Q: The target is a 3-hydroxyacyl-ACP dehydratase from Bacteroidota: MKTVDITNFIPQRAPFVMIDDIVSADEKLSVTTLNIRNGHLFVKEGYFTEPGLVENMAQTAAAGTGYYAQLAGKTAPVGFIGALKNLNIIELPKVGDTIKTEVNFLNQVLNVHIVQGRVYLNNKEIANCELKIFLQES

The starting design is a 74-residue minibinder: NSINVELEFVPTEEELGQHIDYSDALFLLNLYLYIVRKQAKEIEDEDERRRKVEEGERMAAEVLEKVKEAIAAQ

A model of the two together, with the target as the first chain:
Amino acid sequence: MKTVDITNFIPQRAPFVMIDDIVSADEKLSVTTLNIRNGHLFVKEGYFTEPGLVENMAQTAAAGTGYYAQLAGKTAPVGFIGALKNLNIIELPKVGDTIKTEVNFLNQVLNVHIVQGRVYLNNKEIANCELKIFLQES
Amino acid sequence: NSINVELEFVPTEEELGQHIDYSDALFLLNLYLYIVRKQAKEIEDEDERRRKVEEGERMAAEVLEKVKEAIAAQ
Repeated sequence: MKTVDITNFIPQRAPFVMIDDIVSADEKLSVTTLNIRNGHLFVKEGYFTEPGLVENMAQTAAAGTGYYAQLAGKTAPVGFIGALKNLNIIELPKVGDTIKTEVNFLNQVLNVHIVQGRVYLNNKEIANCELKIFLQES
Repeated sequence: NSINVELEFVPTEEELGQHIDYSDALFLLNLYLYIVRKQAKEIEDEDERRRKVEEGERMAAEVLEKVKEAIAAQ
């Protein structure tokens, strides 16, 4: 189901919101889309840069858990990036592009989630990264 | 090309008390500057290398100010 208001699922607000829609979510996988606009942080000279892609992956992880929290009648958790490993950038997307981001939840100890993010443009993988995301219930 | 970066960030109590966007911004700006400095090391000309780093530092400062302004407006 397409998300009408993403701010119900994550605590970030404009201009820091780096996801538009939750495409799907289950216990192991969250998928989002984002149309890249000039107003997004980390857009430089028409390109969405490396830190923007990392935040997009992190918000995709948080949105998945926020989606399931809302289904259970609970508040979406608050999250932050604690660590990054093996960032690979194949291509930076441009303003106007729509990216699809898939985040796989690899491991969880208490409130720490280790995730693998992958970003696609036109069904071609353009970036991937491993992240540690700290999620806290508010 | 892969960038094998292992960055760990534990926010201070002050940073946690401000806003989640600020905490992520700090992590992301450290990542950005790491990338800029790594790219600068590949530049042979010393003046060009210095300008690359200085430009990156200016961009990081501008982004941080934008984040602070956005949070203050909330």

A: All structures and binding outcomes here are computed predictions, not measurements.

Q: The first trial is V5R+A25D. Binder V5, on the strand, rests against target L84, and binder A25, in helix 2, grazes target F16. In which direction does the pair push binding?

A: Sharply downward, in the prediction. No reliable bound arrangement emerges. Placing charges beside nonpolar side chains may be costly, but either mutation could be responsible.

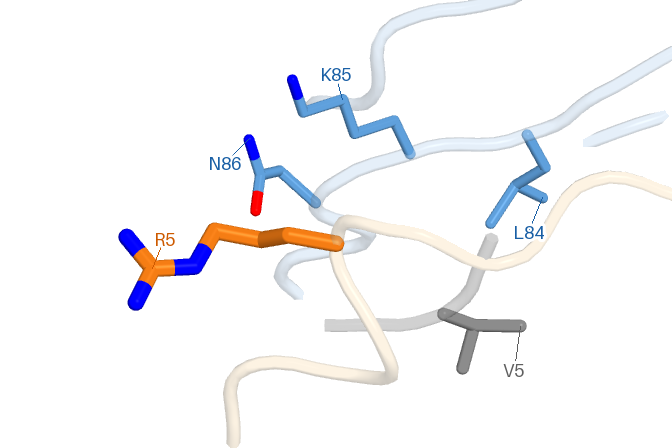
V5R, laid onto the earlier pose, near target L84, K85 and N86, with the old side chain gray, the new one orange and target residues blue. Each close-up shows one of several predicted models, with close polar atoms joined by dashes; some don't hold up in repeat predictions, and the text doesn't count them.

Q: In helix 2, binder F27 touches target I81, A83 and L84, while binder L28 sits among target F16, F42, P51, V54 and E55. Can F27L+L28W be regarded as beneficial?

A: No, it is predicted to be highly detrimental. The binder cannot be placed with confidence. Tryptophan may overfill the space, and the smaller leucine may give up useful contact.

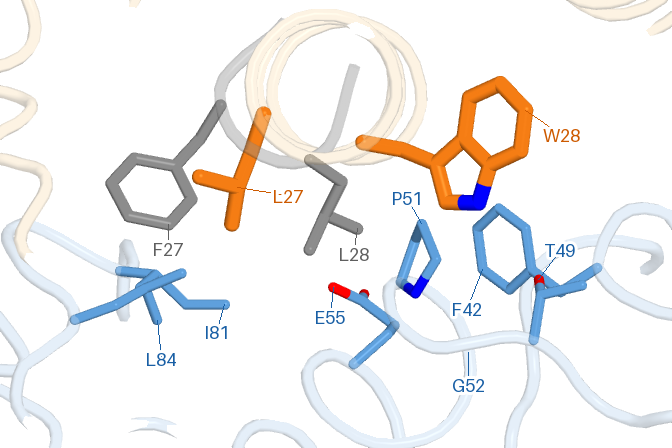
F27L+L28W with target F42, P51, E55, I81 and L84.

Q: Binder I20, in helix 2, lies against target V78 and F80, and binder A25 skims target F16. Would swapping in I20Q+A25F be an upgrade?

A: No, more of a wash, as modelled. Q20 keeps only target V78, and F25 finds no lasting partner. Binder D24 loses target F16, but binder V67 reaches it and binder S23 hydrogen-bonds to the target G79 backbone, so gains may offset losses.

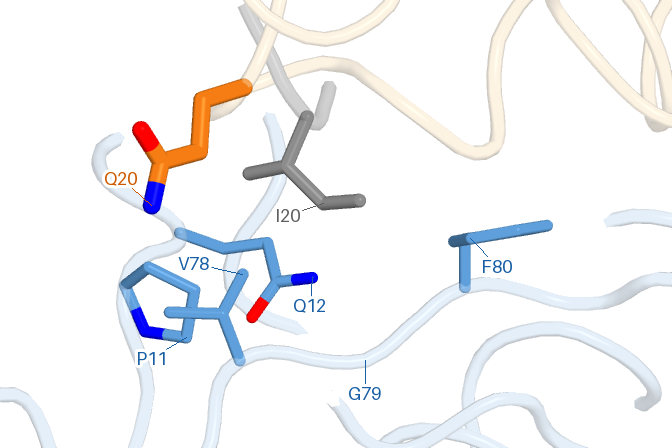
I20Q with target V78, G79 and F80.

Q: Binder S2, in the opening loop, hydrogen-bonds to target N88. Which way does S2H move binding?

A: Nowhere; predicted binding stays put. H2 only brushes target N86 and L87, binder V5 leaves target L84, and binder D21 gains a hydrogen bond to the target R13 backbone. The serine's bond seems dispensable.

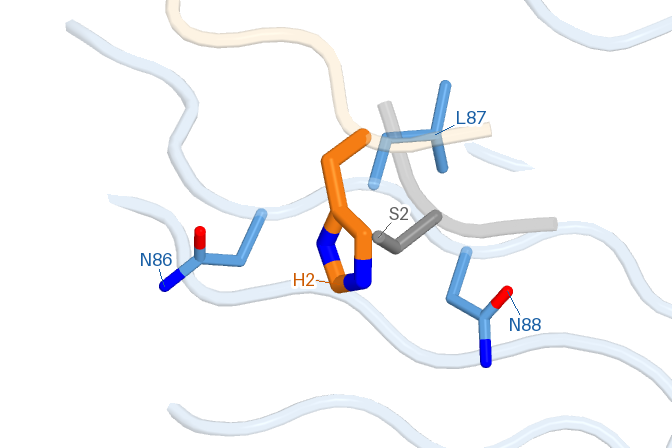
S2H with target N86, L87 and N88.

Q: S2Q+M59R replaces that same serine along with binder M59, which leans on target K44 from helix 3. Does it benefit engagement?

A: No, it is computed to be inconsequential. Q2 hardly reaches target I89, R59 hydrogen-bonds to the target V43 backbone, and binder I3 meets target E50. These contacts may simply replace those given up.

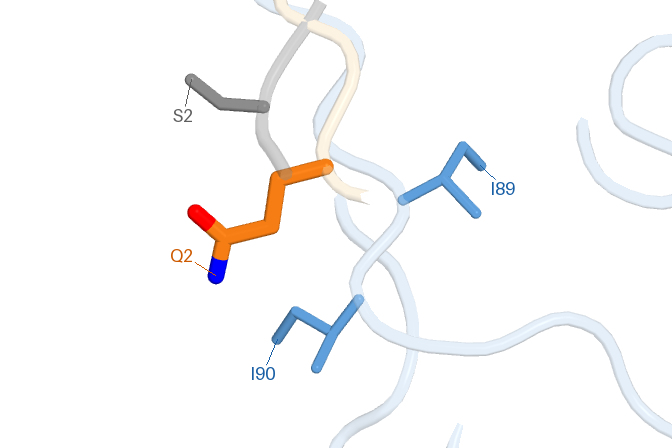
S2Q, with the old binder laid onto the new pose, near target I89 and I90.

Q: Suppose someone swapped in L28F alone, where the leucine nestles among target F16, F42, P51, V54 and E55. Would that be an upgrade?

A: No, a large predicted downgrade. There is no dependable pose to inspect, but with L28W also part of a steep drop, this pocket probably lacks room for an aromatic ring.

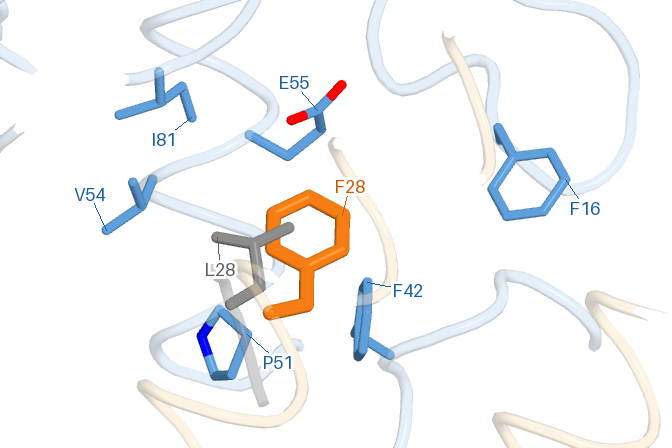
L28F with target F16, F42, P51, V54 and E55.

Q: Binder S23, in helix 2, makes only glancing contact with target F80. In which direction does S23L push binding?

A: Upward, by prediction, making this the best design so far. L23 settles against target F80, plausibly because leucine covers an aromatic ring better than a small polar serine. Binder V67 and Q74 also gain contact with target F16 and R13, respectively.

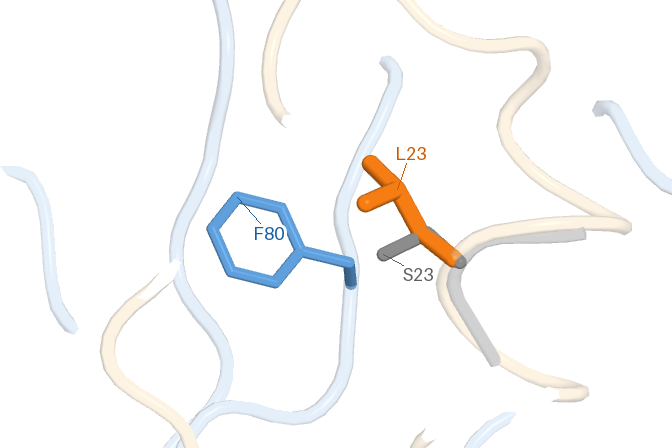
S23L with target F80.

Q: With S23L carried forward, binder I3 on the strand lightly touches target E50, L87, N88 and I89. Can I3V be considered beneficial?

A: No, its predicted effect is negligible. V3 makes a backbone hydrogen bond with target N88. Both side chains suit a strand, and the extra carbon apparently adds little.

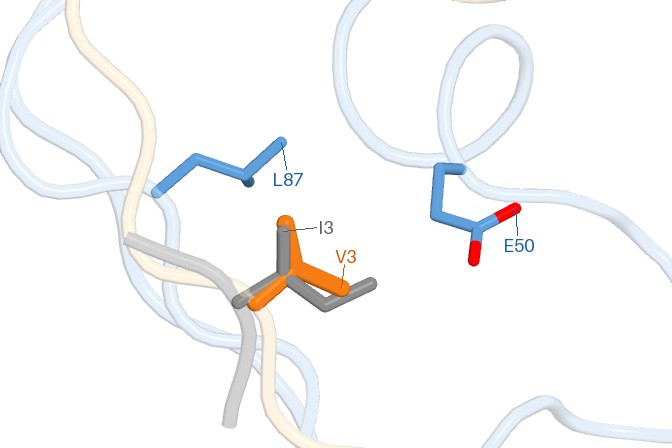
I3V with target E50 and L87.

Q: Binder L29, in helix 2, grazes target F42, and binder V67, in helix 3, rests on target F16. Would L29E+V67E be an upgrade?

A: No, a steep downgrade in the model. E29 has no stable target contact, E67 still lies against target F16, and binder L31 loses target L87. Carboxylates probably suit these nonpolar surroundings poorly, though the two mutations cannot be separated.

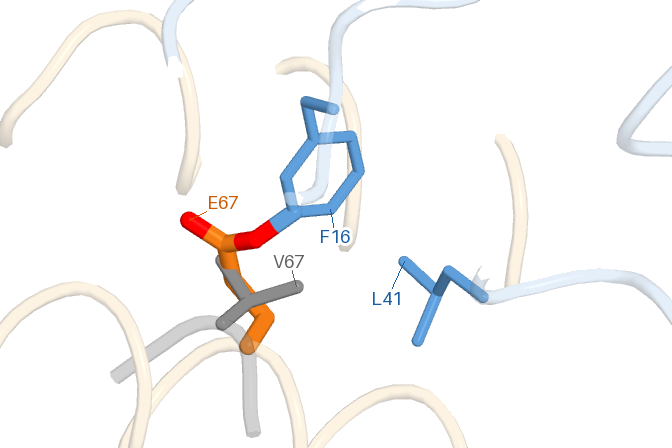
V67E with target F16 and L41.

Q: Binder L23 contacts target F80, and binder M59 contacts target K44. Where does L23I+M59W send binding?

A: Strongly upward, as predicted binding goes, and this becomes the best design so far. I23 keeps target F80, while W59 spreads across target F42, K44, T49 and P51; binder Q74 lets go of target R13. The broad indole ring is a plausible source of the gain, but the trial does not isolate it.

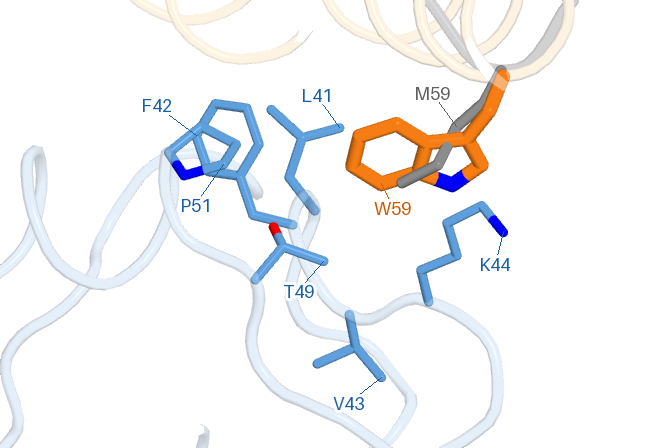
M59W with target F42, K44, T49 and P51.

Q: Now carrying I23 and W59, the binder has D24 in helix 2 touching target F16 and F80 and hydrogen-bonding to the target I81 backbone, near the like charge of target E55. Is D24W beneficial?

A: No, it is predicted to be detrimental. W24 lies along target G79, F80 and I81, bonding to the G79 backbone instead. Binder L16 and I23 lose target F80, and binder D21 loses target Q12, suggesting that the bulky ring displaces its neighbors.

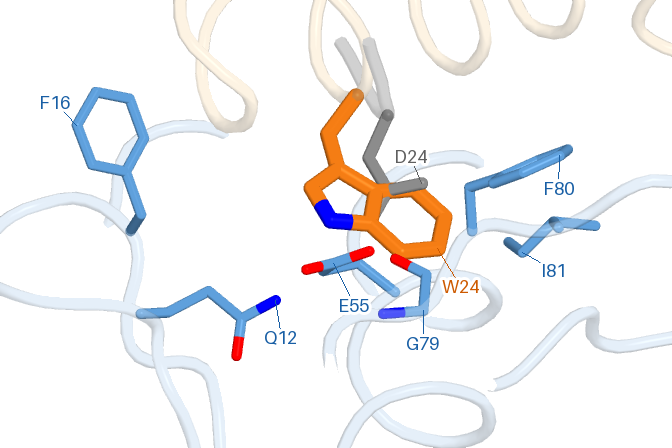
D24W with target G79, F80 and I81.

Q: Suppose someone swapped in L7F+D24N, changing that aspartate along with binder L7, a strand residue that meets target L84 through side chain and backbone. An upgrade?

A: Yes, a predicted upgrade, and both mutations join the best design so far. F7 keeps the leucine's contacts, while N24 touches target F80 and hydrogen-bonds to the backbone of target G79 and I81. Binder A70 and I71 gain target F16, though binder P11 and D21 lose target F80 and Q12, respectively. A neutral amide may relieve repulsion from target E55, but F7 could also contribute.

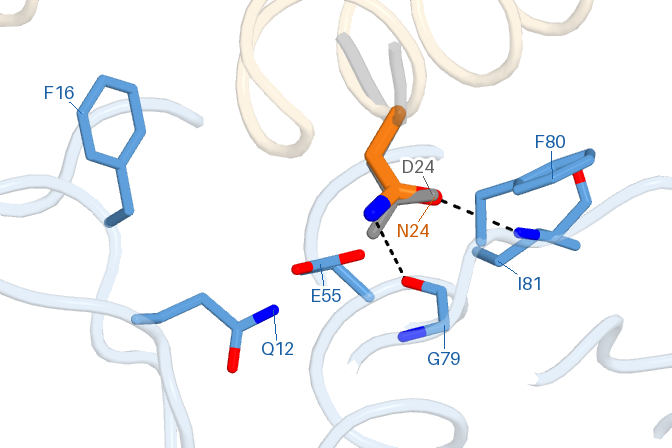
D24N with target E55, G79, F80 and I81.

Q: Binder I3 now rests against target I89. In which direction does I3V push binding in this setting?

A: Neither way; the prediction holds about level. V3 keeps that contact and forms a backbone hydrogen bond with target I89, while binder V5 meets target L87. Either branched side chain seems adequate.

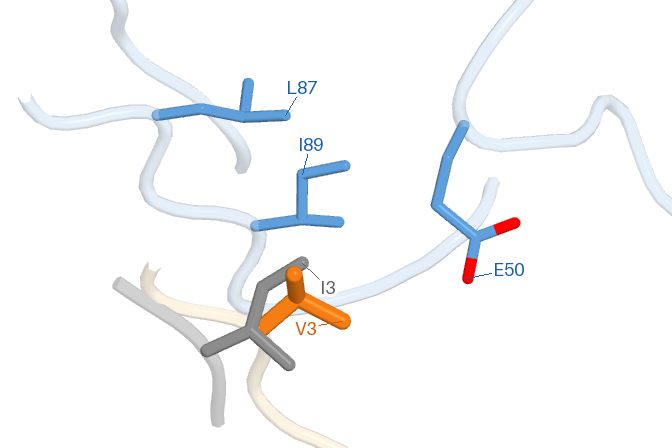
I3V with target E50, L87 and I89.

Q: Binder L28 is surrounded by target F42, P51, V54 and E55. Can L28N be regarded as helpful?

A: No, it is inconsequential in the model. N28 touches target P51 and hydrogen-bonds to target E55, perhaps compensating for lost nonpolar contact. Binder A70 and I71 release target F16, while binder V5, P11 and D21 pick up contacts. Polarity appears easier to accommodate here than bulk.

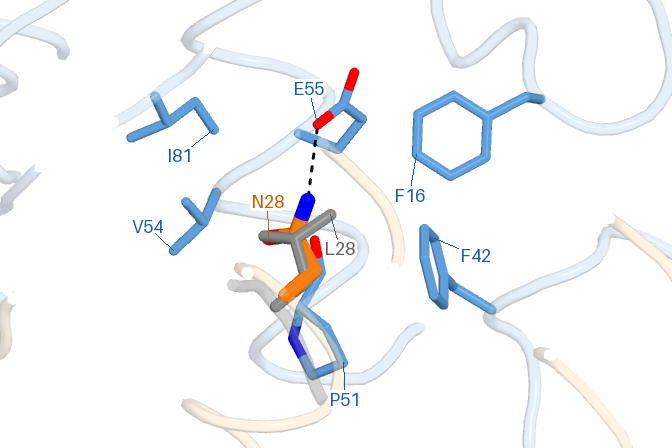
L28N with target F42, P51, V54 and E55.

Q: Binder F7 pairs with target L84 and lies against it, and binder L31, in helix 2, touches target V54, L84 and L87. Would F7N+L31Y be an upgrade?

A: No, a computed downgrade. N7 only skims target G82 and A83, and Y31 retains just target L84. Binder I3 loses target I89, and binder V5 loses its backbone bond to target L87. The strand pairing seems to loosen, whether from the polar asparagine, the larger tyrosine or both.

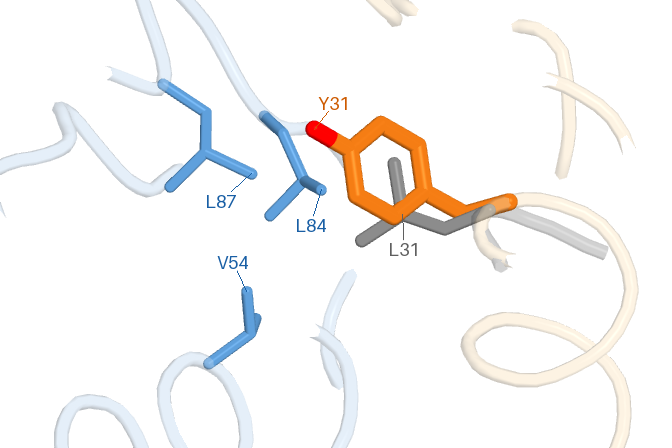
L31Y with target V54, L84 and L87.

Q: Binder I20 covers target V78, G79 and F80, and binder A70, in helix 3, touches target P15 and F16. Which way does I20P+A70G push binding?

A: Nowhere much, by prediction. P20 keeps target V78, and G70 brushes target A14 and P15. Binder L16 and I71 lose contacts, but binder N24 and A25 reach target F16 and binder D21 reaches target Q12, which may even things out.

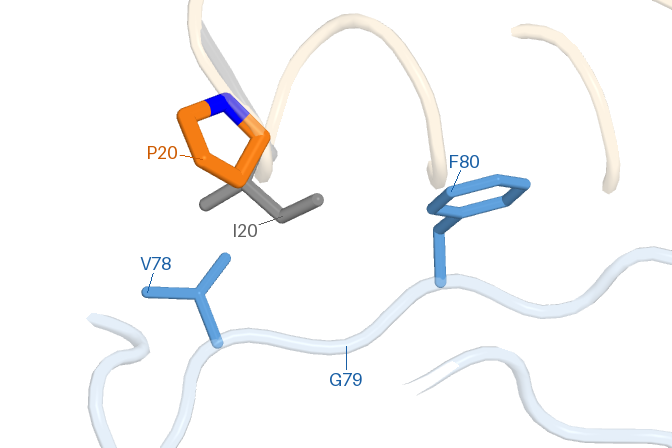
I20P with target V78, G79 and F80.

Q: Binder S2 grazes target I89 and I90, and binder Y32, in helix 2, leans on target P51. Is S2P+Y32S beneficial for engagement?

A: No, it makes little predicted difference. Both new residues keep those contacts, although binder I71 loses target F16. The tyrosine ring appears unnecessary.

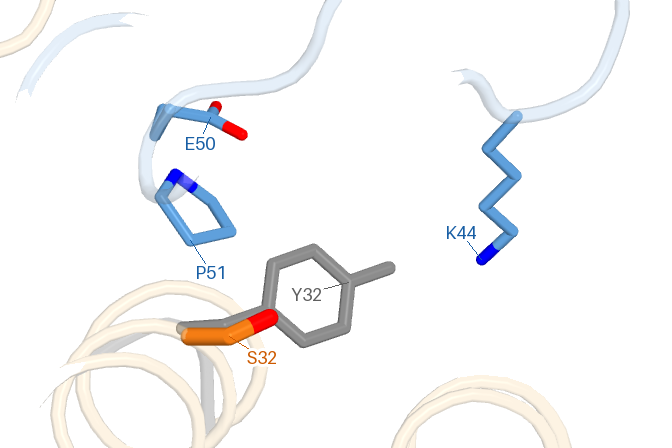
Y32S with target K44, E50 and P51.

Q: Binder E6, on the strand, lies against target K85. Suppose someone swapped in E6D. Would that be an upgrade?

A: Yes, a modelled upgrade, and it is kept. D6 stays against target K85 and adds a hydrogen bond to the target N86 backbone, while binder N4 and V5 settle onto target N88 and L87. The shorter side chain may let the strands fit more closely while preserving the charge.

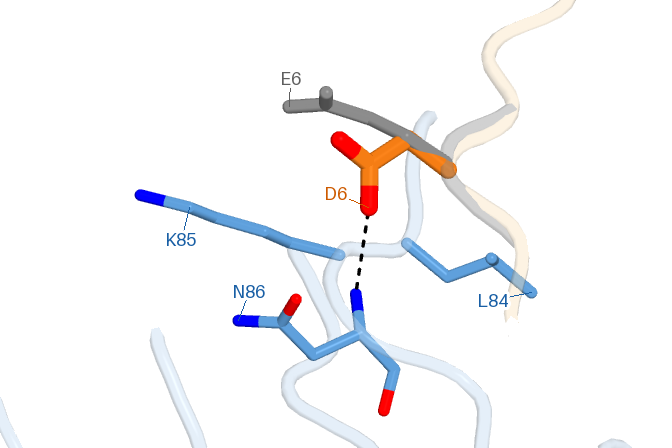
E6D with target L84, K85 and N86.

Q: Which design is best overall?

A: The one carrying E6D+L7F+S23I+D24N+M59W. Its predicted binding is far better than the start's, and its interface is confidently modelled.

Its sequence is: NSINVDFEFVPTEEELGQHIDYINALFLLNLYLYIVRKQAKEIEDEDERRRKVEEGERWAAEVLEKVKEAIAAQ

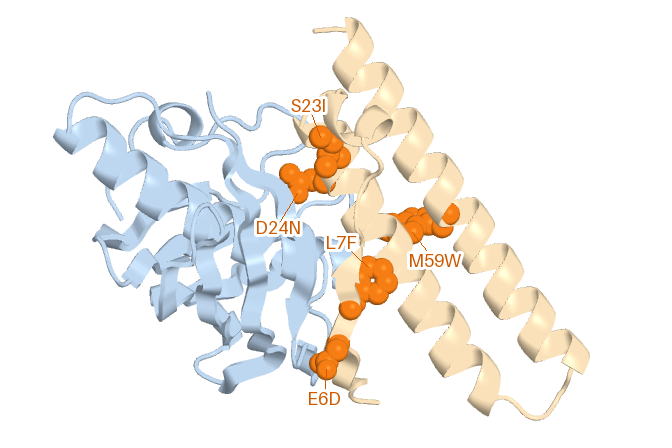
The whole final complex, with the target pale blue, the binder pale orange and side chains that differ from the start as orange spheres.

Q: What does this target want from a binder?

A: The predictions favor a strand, binder positions 3 to 9, paired with the target backbone from G82 to I89. It does best with aspartate at 6 beside target K85 and nonpolar residues at 5 and 7 against target L87 and L84.

In binder helix 2, they favor leucine or isoleucine at 23 on target F80, and a compact hydrogen-bonding residue such as asparagine at 24. Binder F27, L28 and L31 cover the nonpolar surface around target P51, V54, I81 and L84. In helix 3, the favored design has tryptophan at 59 across target F42, K44, T49 and P51, and nonpolar residues around target F16. The gains involving binder 7, 24 and 59 come from paired mutations, so their individual shares are uncertain.

Binder positions 2, 3, 20 and 32 tolerate the changes tried. The predictions argue most directly against aromatic bulk at binder 28 and tryptophan at 24. From paired mutations, they also discourage new charges at 5 and 25 or at 29 and 67, and asparagine at 7 together with tyrosine at 31.